Reading an antibody interface with a Streptomyces MerR family protein

The target is a MerR HTH family regulatory protein from an unclassified Streptomyces, possibly a single domain of it: MDLSDLQSRLWTAQEAAEAAGVEPNTVRNWKYRGHLPQARTESGRPMTTPAGQPLFRATDVIRAERTTRARARRTYGMPATTTV

The starting binder is an antibody Fv: VH: QVQLLESGGKLVKPGGSLRLSCAASGFTISKSNMIWIRQAPGKGLEWISYIAPGAGFTIYADSLMGRFTISRDNAKNSLYLQMNSLRTEDTAVYYCARRPRFGSGLEDPEREIEHWGQGTLVTVSS VL: DIVMTQSPLSLPVTPGEPASISCRSSQSSLLENLVFENEWYLQKPGQSPQLLIYLTSNRFSGVPDRFSGSGSGTDFTLKISRVEAEDAGVYYCMQSLFFFITFGGGTKVEIK

Predicted structure:
Amino acid sequence: MDLSDLQSRLWTAQEAAEAAGVEPNTVRNWKYRGHLPQARTESGRPMTTPAGQPLFRATDVIRAERTTRARARRTYGMPATTTV
Amino acid sequence: QVQLLESGGKLVKPGGSLRLSCAASGFTISKSNMIWIRQAPGKGLEWISYIAPGAGFTIYADSLMGRFTISRDNAKNSLYLQMNSLRTEDTAVYYCARRPRFGSGLEDPEREIEHWGQGTLVTVSS
Amino acid sequence: DIVMTQSPLSLPVTPGEPASISCRSSQSSLLENLVFENEWYLQKPGQSPQLLIYLTSNRFSGVPDRFSGSGSGTDFTLKISRVEAEDAGVYYCMQSLFFFITFGGGTKVEIK
Repeated sequence: MDLSDLQSRLWTAQEAAEAAGVEPNTVRNWKYRGHLPQARTESGRPMTTPAGQPLFRATDVIRAERTTRARARRTYGMPATTTV
Repeated sequence: QVQLLESGGKLVKPGGSLRLSCAASGFTISKSNMIWIRQAPGKGLEWISYIAPGAGFTIYADSLMGRFTISRDNAKNSLYLQMNSLRTEDTAVYYCARRPRFGSGLEDPEREIEHWGQGTLVTVSS
Repeated sequence: DIVMTQSPLSLPVTPGEPASISCRSSQSSLLENLVFENEWYLQKPGQSPQLLIYLTSNRFSGVPDRFSGSGSGTDFTLKISRVEAEDAGVYYCMQSLFFFITFGGGTKVEIK
């Protein structure tokens, strides 16, 4: 898997947890607390596996992981002094 | 005191196999993001594999072509790299390292530990 | 695939003078709203690498304040305000996003 694959990649909570190095319940808590939206079709319908498990965009999972690390958000934020 | 001690590097013929070990102390491997990095003689650093905490999600650099397997033994607090179908270009010093996760994760005081082992030399030659 | 380009490849420095090392990533804008973590490492002769700078601009524990990092996006800089003899070695930039880790090719700093 390379970086370009991430833009179209969809994960279940289990897959997201494996990629992020966290427990599956942590990913479900991200969804519950509003940090991780369920992926949606262009028409706005929630995306699921055939078995009904919610799907998440890989880029949204990465964002949720960054957001829930409060120090990471405060430390990783783009410096105000950067010109790029 | 945090320590990572690699072992198992030796001379191996092309096509051979070798398992590297990395013994950790001062932190818990099962709660850590652990990586293997190698450095060919006179060359730069190359990341080769990663294992996540818990169930142990693993990832490998594409250049390895499925020849290497990272694993750990939580009871021994040790990390392993199984290397198969070795080639001369695999000749390198192999480091194990703990990746820190900087942030306000106060629930785990070990989260920000960053450390590299001293390395173990693997030579693949006829 | 990410390519990390460091410049210069070799940097001879007189003790007490400043040094500056640049690092540029070739990463695609596909992830432009995600910030890659930038780190800097020093590998002294015969030693394993040691972390100097994490998260672009934070000094790791025990790193002297003559080291500073800056940058954003794909362009990052390590500066040493006054080089000392003990600073000799090879400097590597590194970028990561989750489990994607890429090192730069290295910059050899030599004391003249």

Binder residues are marked heavy or light, unmarked residues are the target's, and numbering runs sequentially along each chain. All structures and binding outcomes here are computed predictions, and none has been measured.

The site is mostly helical. At the start, the light chain covers greasy target residues including M1, L3, L6, A19, A20 and I62, and pairs an acid with R66 and R69. Heavy F57 rests on E18 and A19. Each round modifies the best design so far, called the parent.

Q: Round 1 combines heavy P53F with light L55F, F98M and F99I. The first two positions lack steady contacts; light F98 touches target A19, A20, I62 and E65, and light F99 touches M1 and A19. Do these replacements strengthen binding?

A: No, predicted binding stays about the same, and the parent stays. The variant cannot be placed confidently on the target, so it teaches little about these positions.

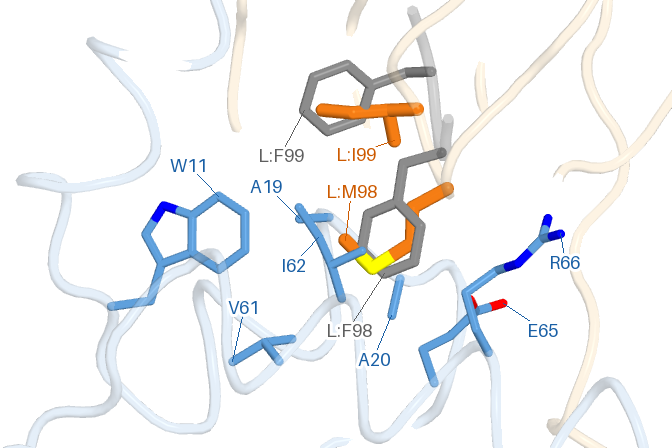
Light F98M and F99I near target A19, A20, I62 and E65, with old side chains gray, new ones orange and target residues blue. Each close-up shows one of several predicted models, with close polar atoms joined by dashes; the text counts only contacts that most of the models share.

Q: Round 2 makes heavy G54S, G56I, S104G and D108E, all at positions without steady contacts. Is this variant a stronger binder?

A: Yes, it is predicted stronger and becomes the parent. The binder shifts, heavy S54 hydrogen-bonds to target E18, and heavy I56 packs against that glutamate. Heavy G104 only grazes G21 and R73, and heavy E108 has no steady partner. Giving two glycines side chains that reach E18 plausibly helps, though no replacement is tested alone.

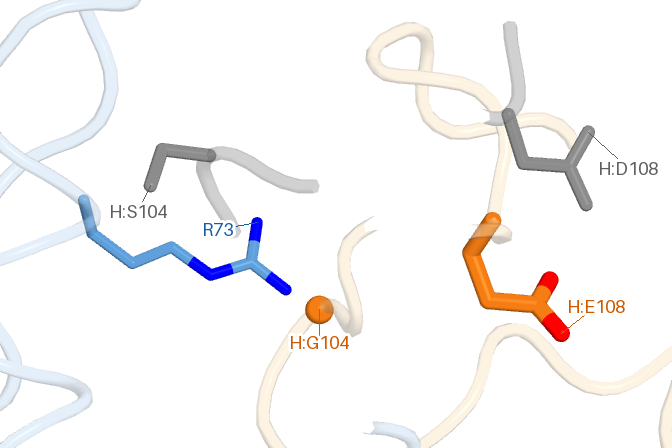
Heavy S104G and D108E near target R73, with the old binder overlaid on the new pose.

Q: Round 3 tries heavy F57L and G103K. The phenylalanine covers target W11, E15, E18 and A19, while the glycine brushes A20, E65 and R69. Is the pair beneficial, detrimental or neutral?

A: Neutral, as modelled, so the parent stays. Heavy L57 keeps only A19, but heavy K103 reaches E23, and the shifted light chain adds packing on I62 and R66. Gains and losses may cancel.

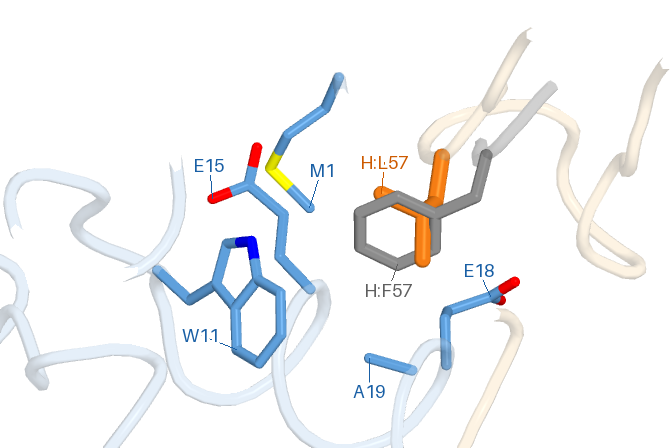
Heavy F57L beside target W11, E15, E18 and A19.

Q: Round 4 makes heavy R101I, in CDR-H3, where the arginine lies against target G21. What's the likely effect?

A: A predicted gain in binding, and the replacement is kept. Heavy I101 covers both G21 and V22, the binder moves, and heavy F102 forms a backbone-to-backbone hydrogen bond with G21. A compact hydrophobic side chain probably fits this loop better than a long charged one.

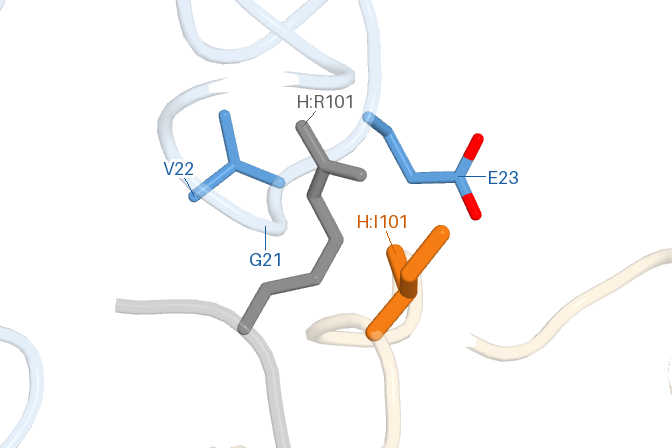
Heavy R101I beside target G21, V22 and E23, with the old binder overlaid on the new pose.

Q: Round 5 pairs heavy R111A with light S57H. Neither original residue holds a steady contact. Does the pair strengthen binding?

A: No, computed binding is about unchanged, and neither is kept. Heavy A111 finds no partner. Light H57 reaches target M78, perhaps offset by lost contacts with M1 and Q7 elsewhere.

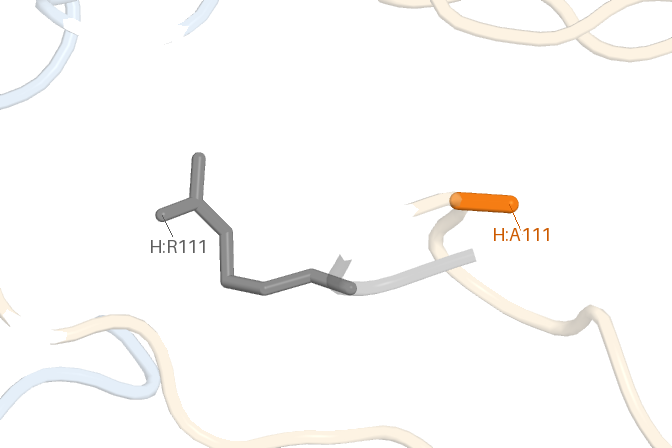
Heavy R111A, with the old binder overlaid on the new pose and no target residue near enough to draw.

Q: Round 6 makes light F98Y, in CDR-L3. The phenylalanine sits among target W11, A19, A20, V61, I62 and E65. Is the variant a stronger binder?

A: No, it is predicted weaker and is dropped. The tyrosine loses W11 and V61, and heavy-chain contacts with E15 and M1 also go. This largely nonpolar pocket probably accommodates the extra hydroxyl poorly.

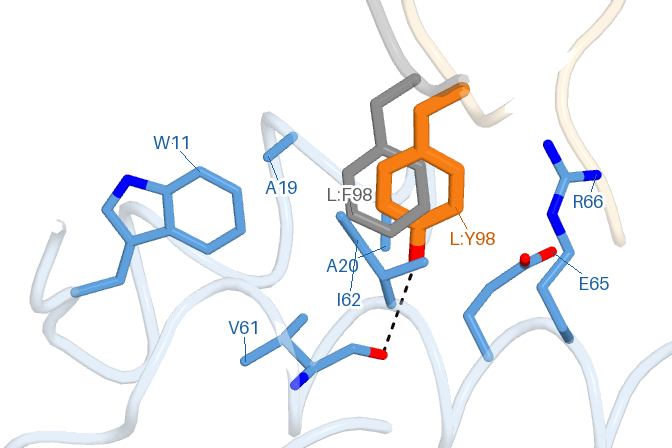
Light F98Y among target W11, A19, A20, V61, I62 and E65.

Q: Round 7 combines heavy L106T, at a position without steady contacts, and light L31F, where the leucine touches target L3. Which label fits: beneficial, detrimental or neutral?

A: Beneficial in the prediction, so both carry forward. Light F31 spans target L3, L6 and T59, while heavy T106 remains unengaged. The ring's wider reach is a plausible cause, although the two changes are not separated.

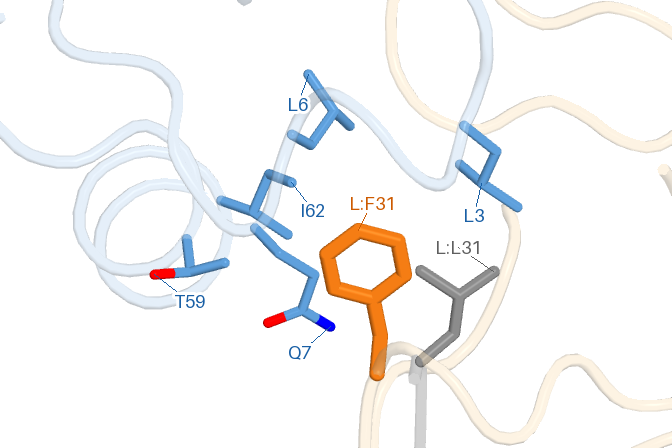
Light L31F near target L3, L6, T59 and I62.

Q: Round 8 makes heavy I56K, G104L and R111W with light E37D. Heavy I56 packs against target E15 and E18, and heavy G104 skims E23. Heavy R111 now bonds to A20's backbone and pairs with E65, close to R69. Light E37 pairs with R69, close to E65. What's the likely effect?

A: A predicted loss, so the parent stays. In a shifted complex, heavy K56 and L104 make only glancing contact, and heavy W111 loses the arginine's bonds. Light D37 forms salt bridges with R66 and R69. The lost heavy-chain contacts may be responsible, but four simultaneous changes obscure the cause.

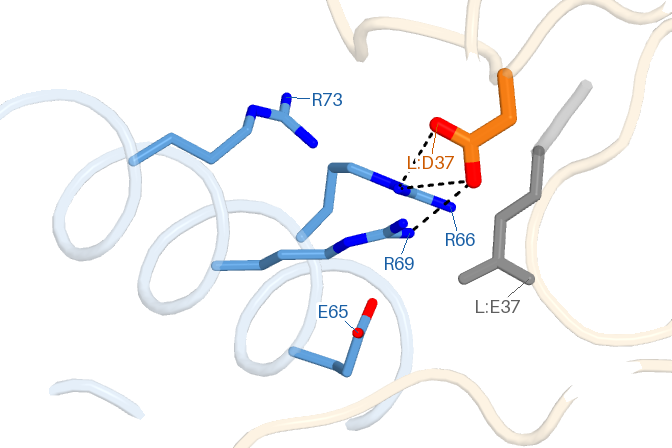
Light E37D near target E65, R66, R69 and R73.

Q: Round 9 makes light E37D alone. The glutamate, in CDR-L1, bridges to target R69 while lying near the like-charged E65. Does shortening it strengthen binding?

A: Yes, predicted binding strengthens, and this becomes the parent. Light D37 pairs with both R66 and R69, though light L55 loses its packing on R69. The shorter acid seems to reach the arginines while avoiding E65. A losing combination, as in round 8, can therefore hide a useful replacement.

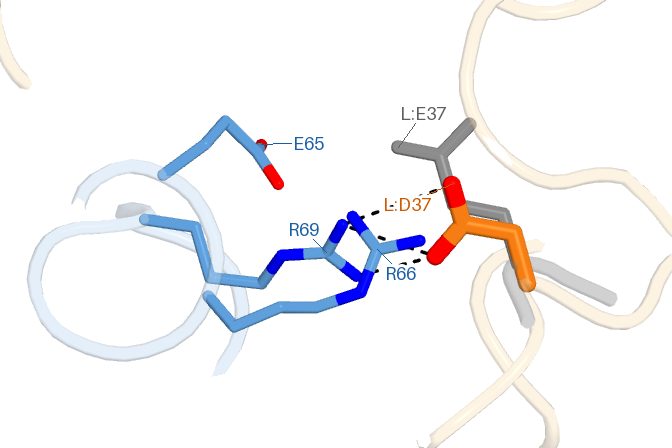
Light E37D beside target E65, R66 and R69.

Q: Round 10 tries heavy P53A, in CDR-H2, where the proline rests on target E18. Is this variant a stronger binder?

A: No, it is modelled as weaker and is set aside. Heavy A53 hydrogen-bonds to E18 through its backbone, but the binder shifts. Heavy F57 leaves M1, and heavy D62 and light D1 approach the like-charged target D2. Proline's rigidity may hold the loop in a favorable shape.

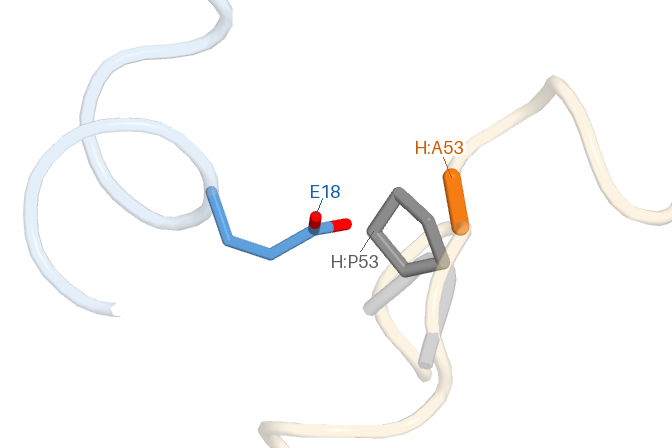
Heavy P53A beside target E18.

Q: Round 11 pairs heavy N33Q and R111G. The asparagine grazes target E18. The arginine contacts A20 and G21 and bridges to E65, with R69 nearby. Is the pair beneficial, detrimental or neutral?

A: Beneficial, as computed, and both are kept. Heavy Q33 only brushes E18 and G21, and heavy G111 brushes R73. Elsewhere, heavy Y50 bonds to E18's backbone, heavy I59 reaches M1 and heavy I101 reaches E23, while some light-chain contacts go. Removing a bulky positive residue near R69 may let its neighbors settle. However, alanine here brings no predicted gain in round 5, with a different parent and partner replacement, so the credit is uncertain.

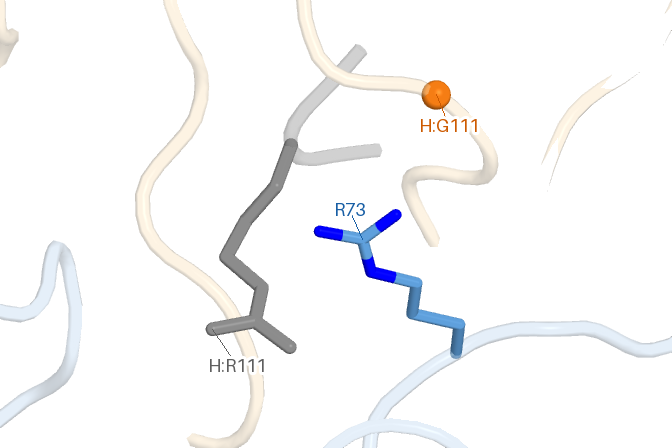
Heavy R111G near target R73, with the old binder overlaid on the new pose.

Q: Round 12 makes light F100L, replacing a CDR-L3 ring that lies across target M1, D2 and L3. What's the likely effect?

A: A loss in predicted binding, so the parent stays. The leucine holds only L3, and a salt bridge from heavy E112 to R69 also disappears. Leucine is probably too small to cover the start of the target chain.

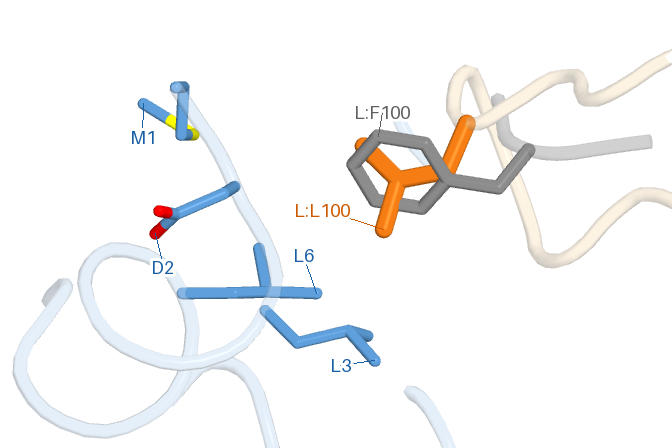
Light F100L beside target M1, D2, L3 and L6.

Q: Round 13 combines light L34I and F100L. The original leucine lies against target R63 and R66, and the ring against M1, D2 and L3. Does the pair strengthen binding?

A: No, modelled binding gets weaker, and both are dropped. Light I34 only skims I62 and R66, and light L100 again holds just L3. Losing the ring could suffice to explain this; the isoleucine does not rescue it.

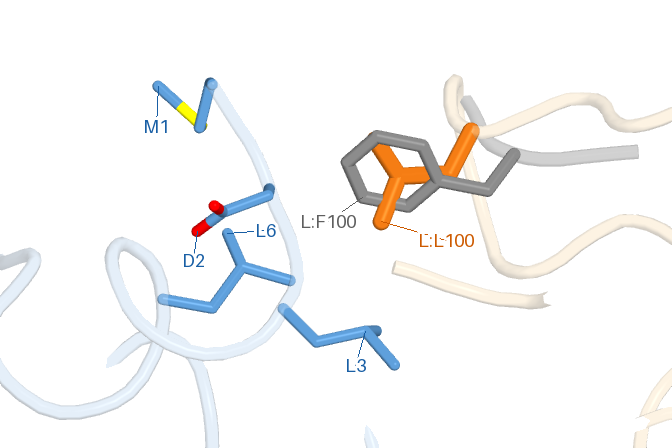
Light F100L near target M1, D2, L3 and L6.

Q: Round 14 makes heavy T58I, at a CDR-H2 position without steady contacts. Is the variant a stronger binder?

A: No, it is expected to bind about as well, and the parent stays. The isoleucine finds no partner either, which probably explains the indifference.

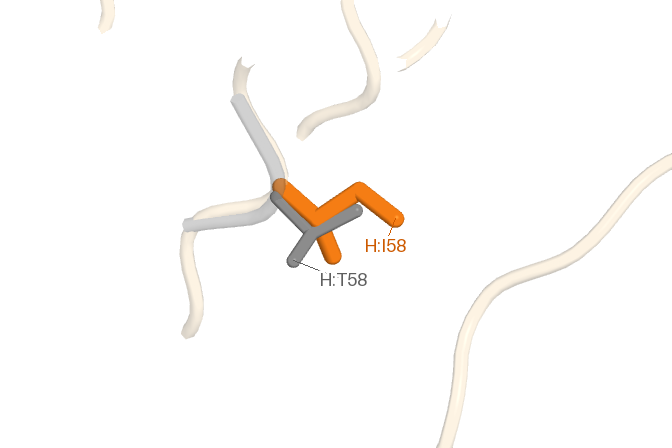
Heavy T58I, with no target residue near enough to draw.

Q: Round 15 pairs heavy A52G with light E32N. The alanine grazes target E18, and the glutamate has no steady partner. Which label fits: beneficial, detrimental or neutral?

A: Detrimental in the prediction, so neither is kept. Contacts at the two positions are unchanged and do not explain it. The effect may be indirect, since light E39 loses a salt bridge to R73 and light Y54 a hydrogen bond to R74.

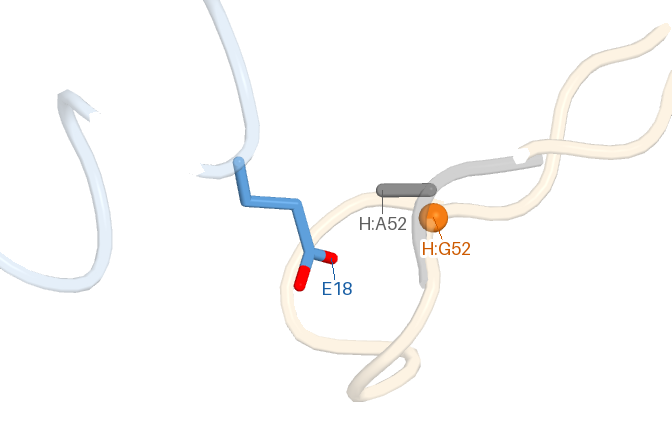
Heavy A52G beside target E18.

Q: Round 16 makes heavy A55K and E110Y. The alanine brushes target E18, while the glutamate lies against R74 and bonds through its backbone to R73. What's the likely effect?

A: A large predicted loss, and the parent stays. The binder shifts, heavy K55 still only brushes E18, and heavy Y110 gives up both contacts to graze R69. Heavy E112 also loses its bridge to R73. Removing an acid beside this arginine-rich stretch plausibly hurts, though the lysine may contribute.

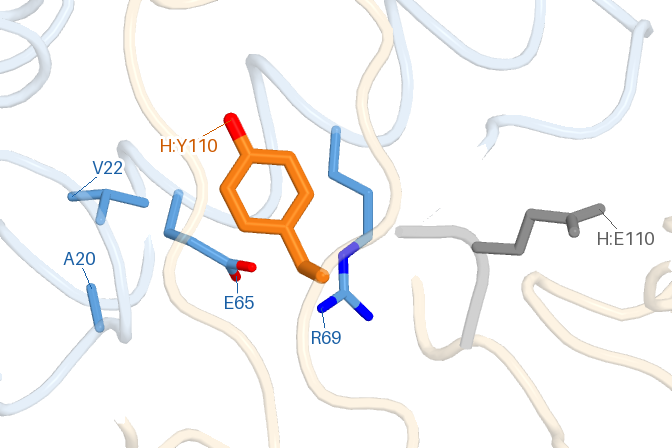
Heavy E110Y near target A20, V22, E65 and R69, with the old binder overlaid on the new pose.

Q: Round 17 combines heavy G103T with light L34I, F98V and F100L. The glycine skims target T26 and A72, and the leucine touches R63 and R66. Light F98 fills the pocket around W11 and V61, and light F100 covers M1 to L3. Do these replacements strengthen binding?

A: No, predicted binding gets far weaker, and the parent stays. The binder moves, heavy T103 grazes E23, and light I34 retains both arginines. Light V98 loses W11, A19 and V61, while light L100 trades M1 and D2 for L6. Shrinking two central rings together is a likely, though unisolated, cause.

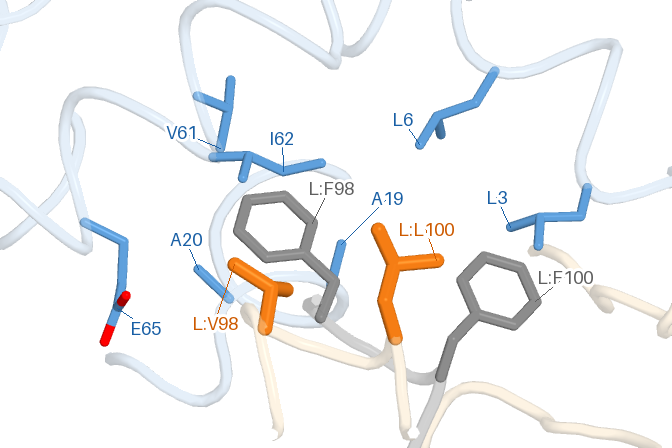
Light F98V and F100L among target L3, L6, A19, A20, I62 and E65.

The best design comes from round 11 and is predicted to bind far better than the start. It carries heavy N33Q, G54S, G56I, R101I, S104G, L106T, D108E and R111G, plus light L31F and E37D: VH: QVQLLESGGKLVKPGGSLRLSCAASGFTISKSQMIWIRQAPGKGLEWISYIAPSAIFTIYADSLMGRFTISRDNAKNSLYLQMNSLRTEDTAVYYCARRPIFGGGTEEPEGEIEHWGQGTLVTVSS VL: DIVMTQSPLSLPVTPGEPASISCRSSQSSLFENLVFDNEWYLQKPGQSPQLLIYLTSNRFSGVPDRFSGSGSGTDFTLKISRVEAEDAGVYYCMQSLFFFITFGGGTKVEIK

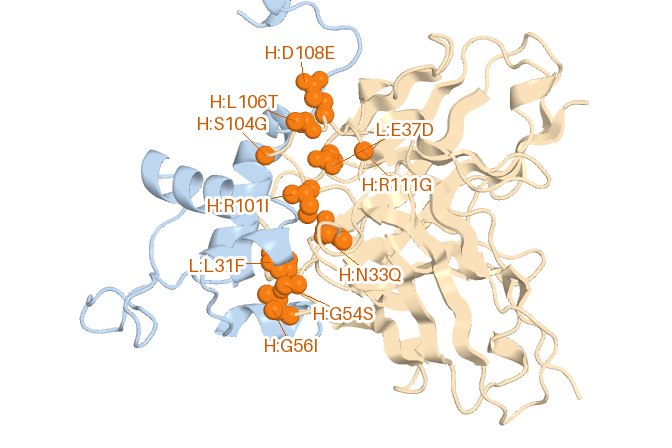
The final complex, with the target pale blue, the binder pale orange and side chains that differ from the start as orange spheres.

The predictions favor aromatic rings on this target's hydrophobic face: light F98 in the pocket lined by W11, A19, A20, V61 and I62, and light F100 over M1 to L3. Light F31, light F99 and heavy F57 extend that cover, though their individual worth is less certain. Around target E18, the favored arrangement is a rigid heavy P53, a hydrogen-bonding heavy S54 and a greasy heavy I56, with a branched hydrophobic heavy I101 on the adjacent G21 to E23 loop.

Facing target R69, R73 and R74, the models favor acids: the short light D37, together with light E39 and heavy E108, E110 and E112. They disfavor a hydroxyl on light F98, leucine in place of light F100, alanine in place of heavy P53, and the paired replacements heavy A55K and E110Y.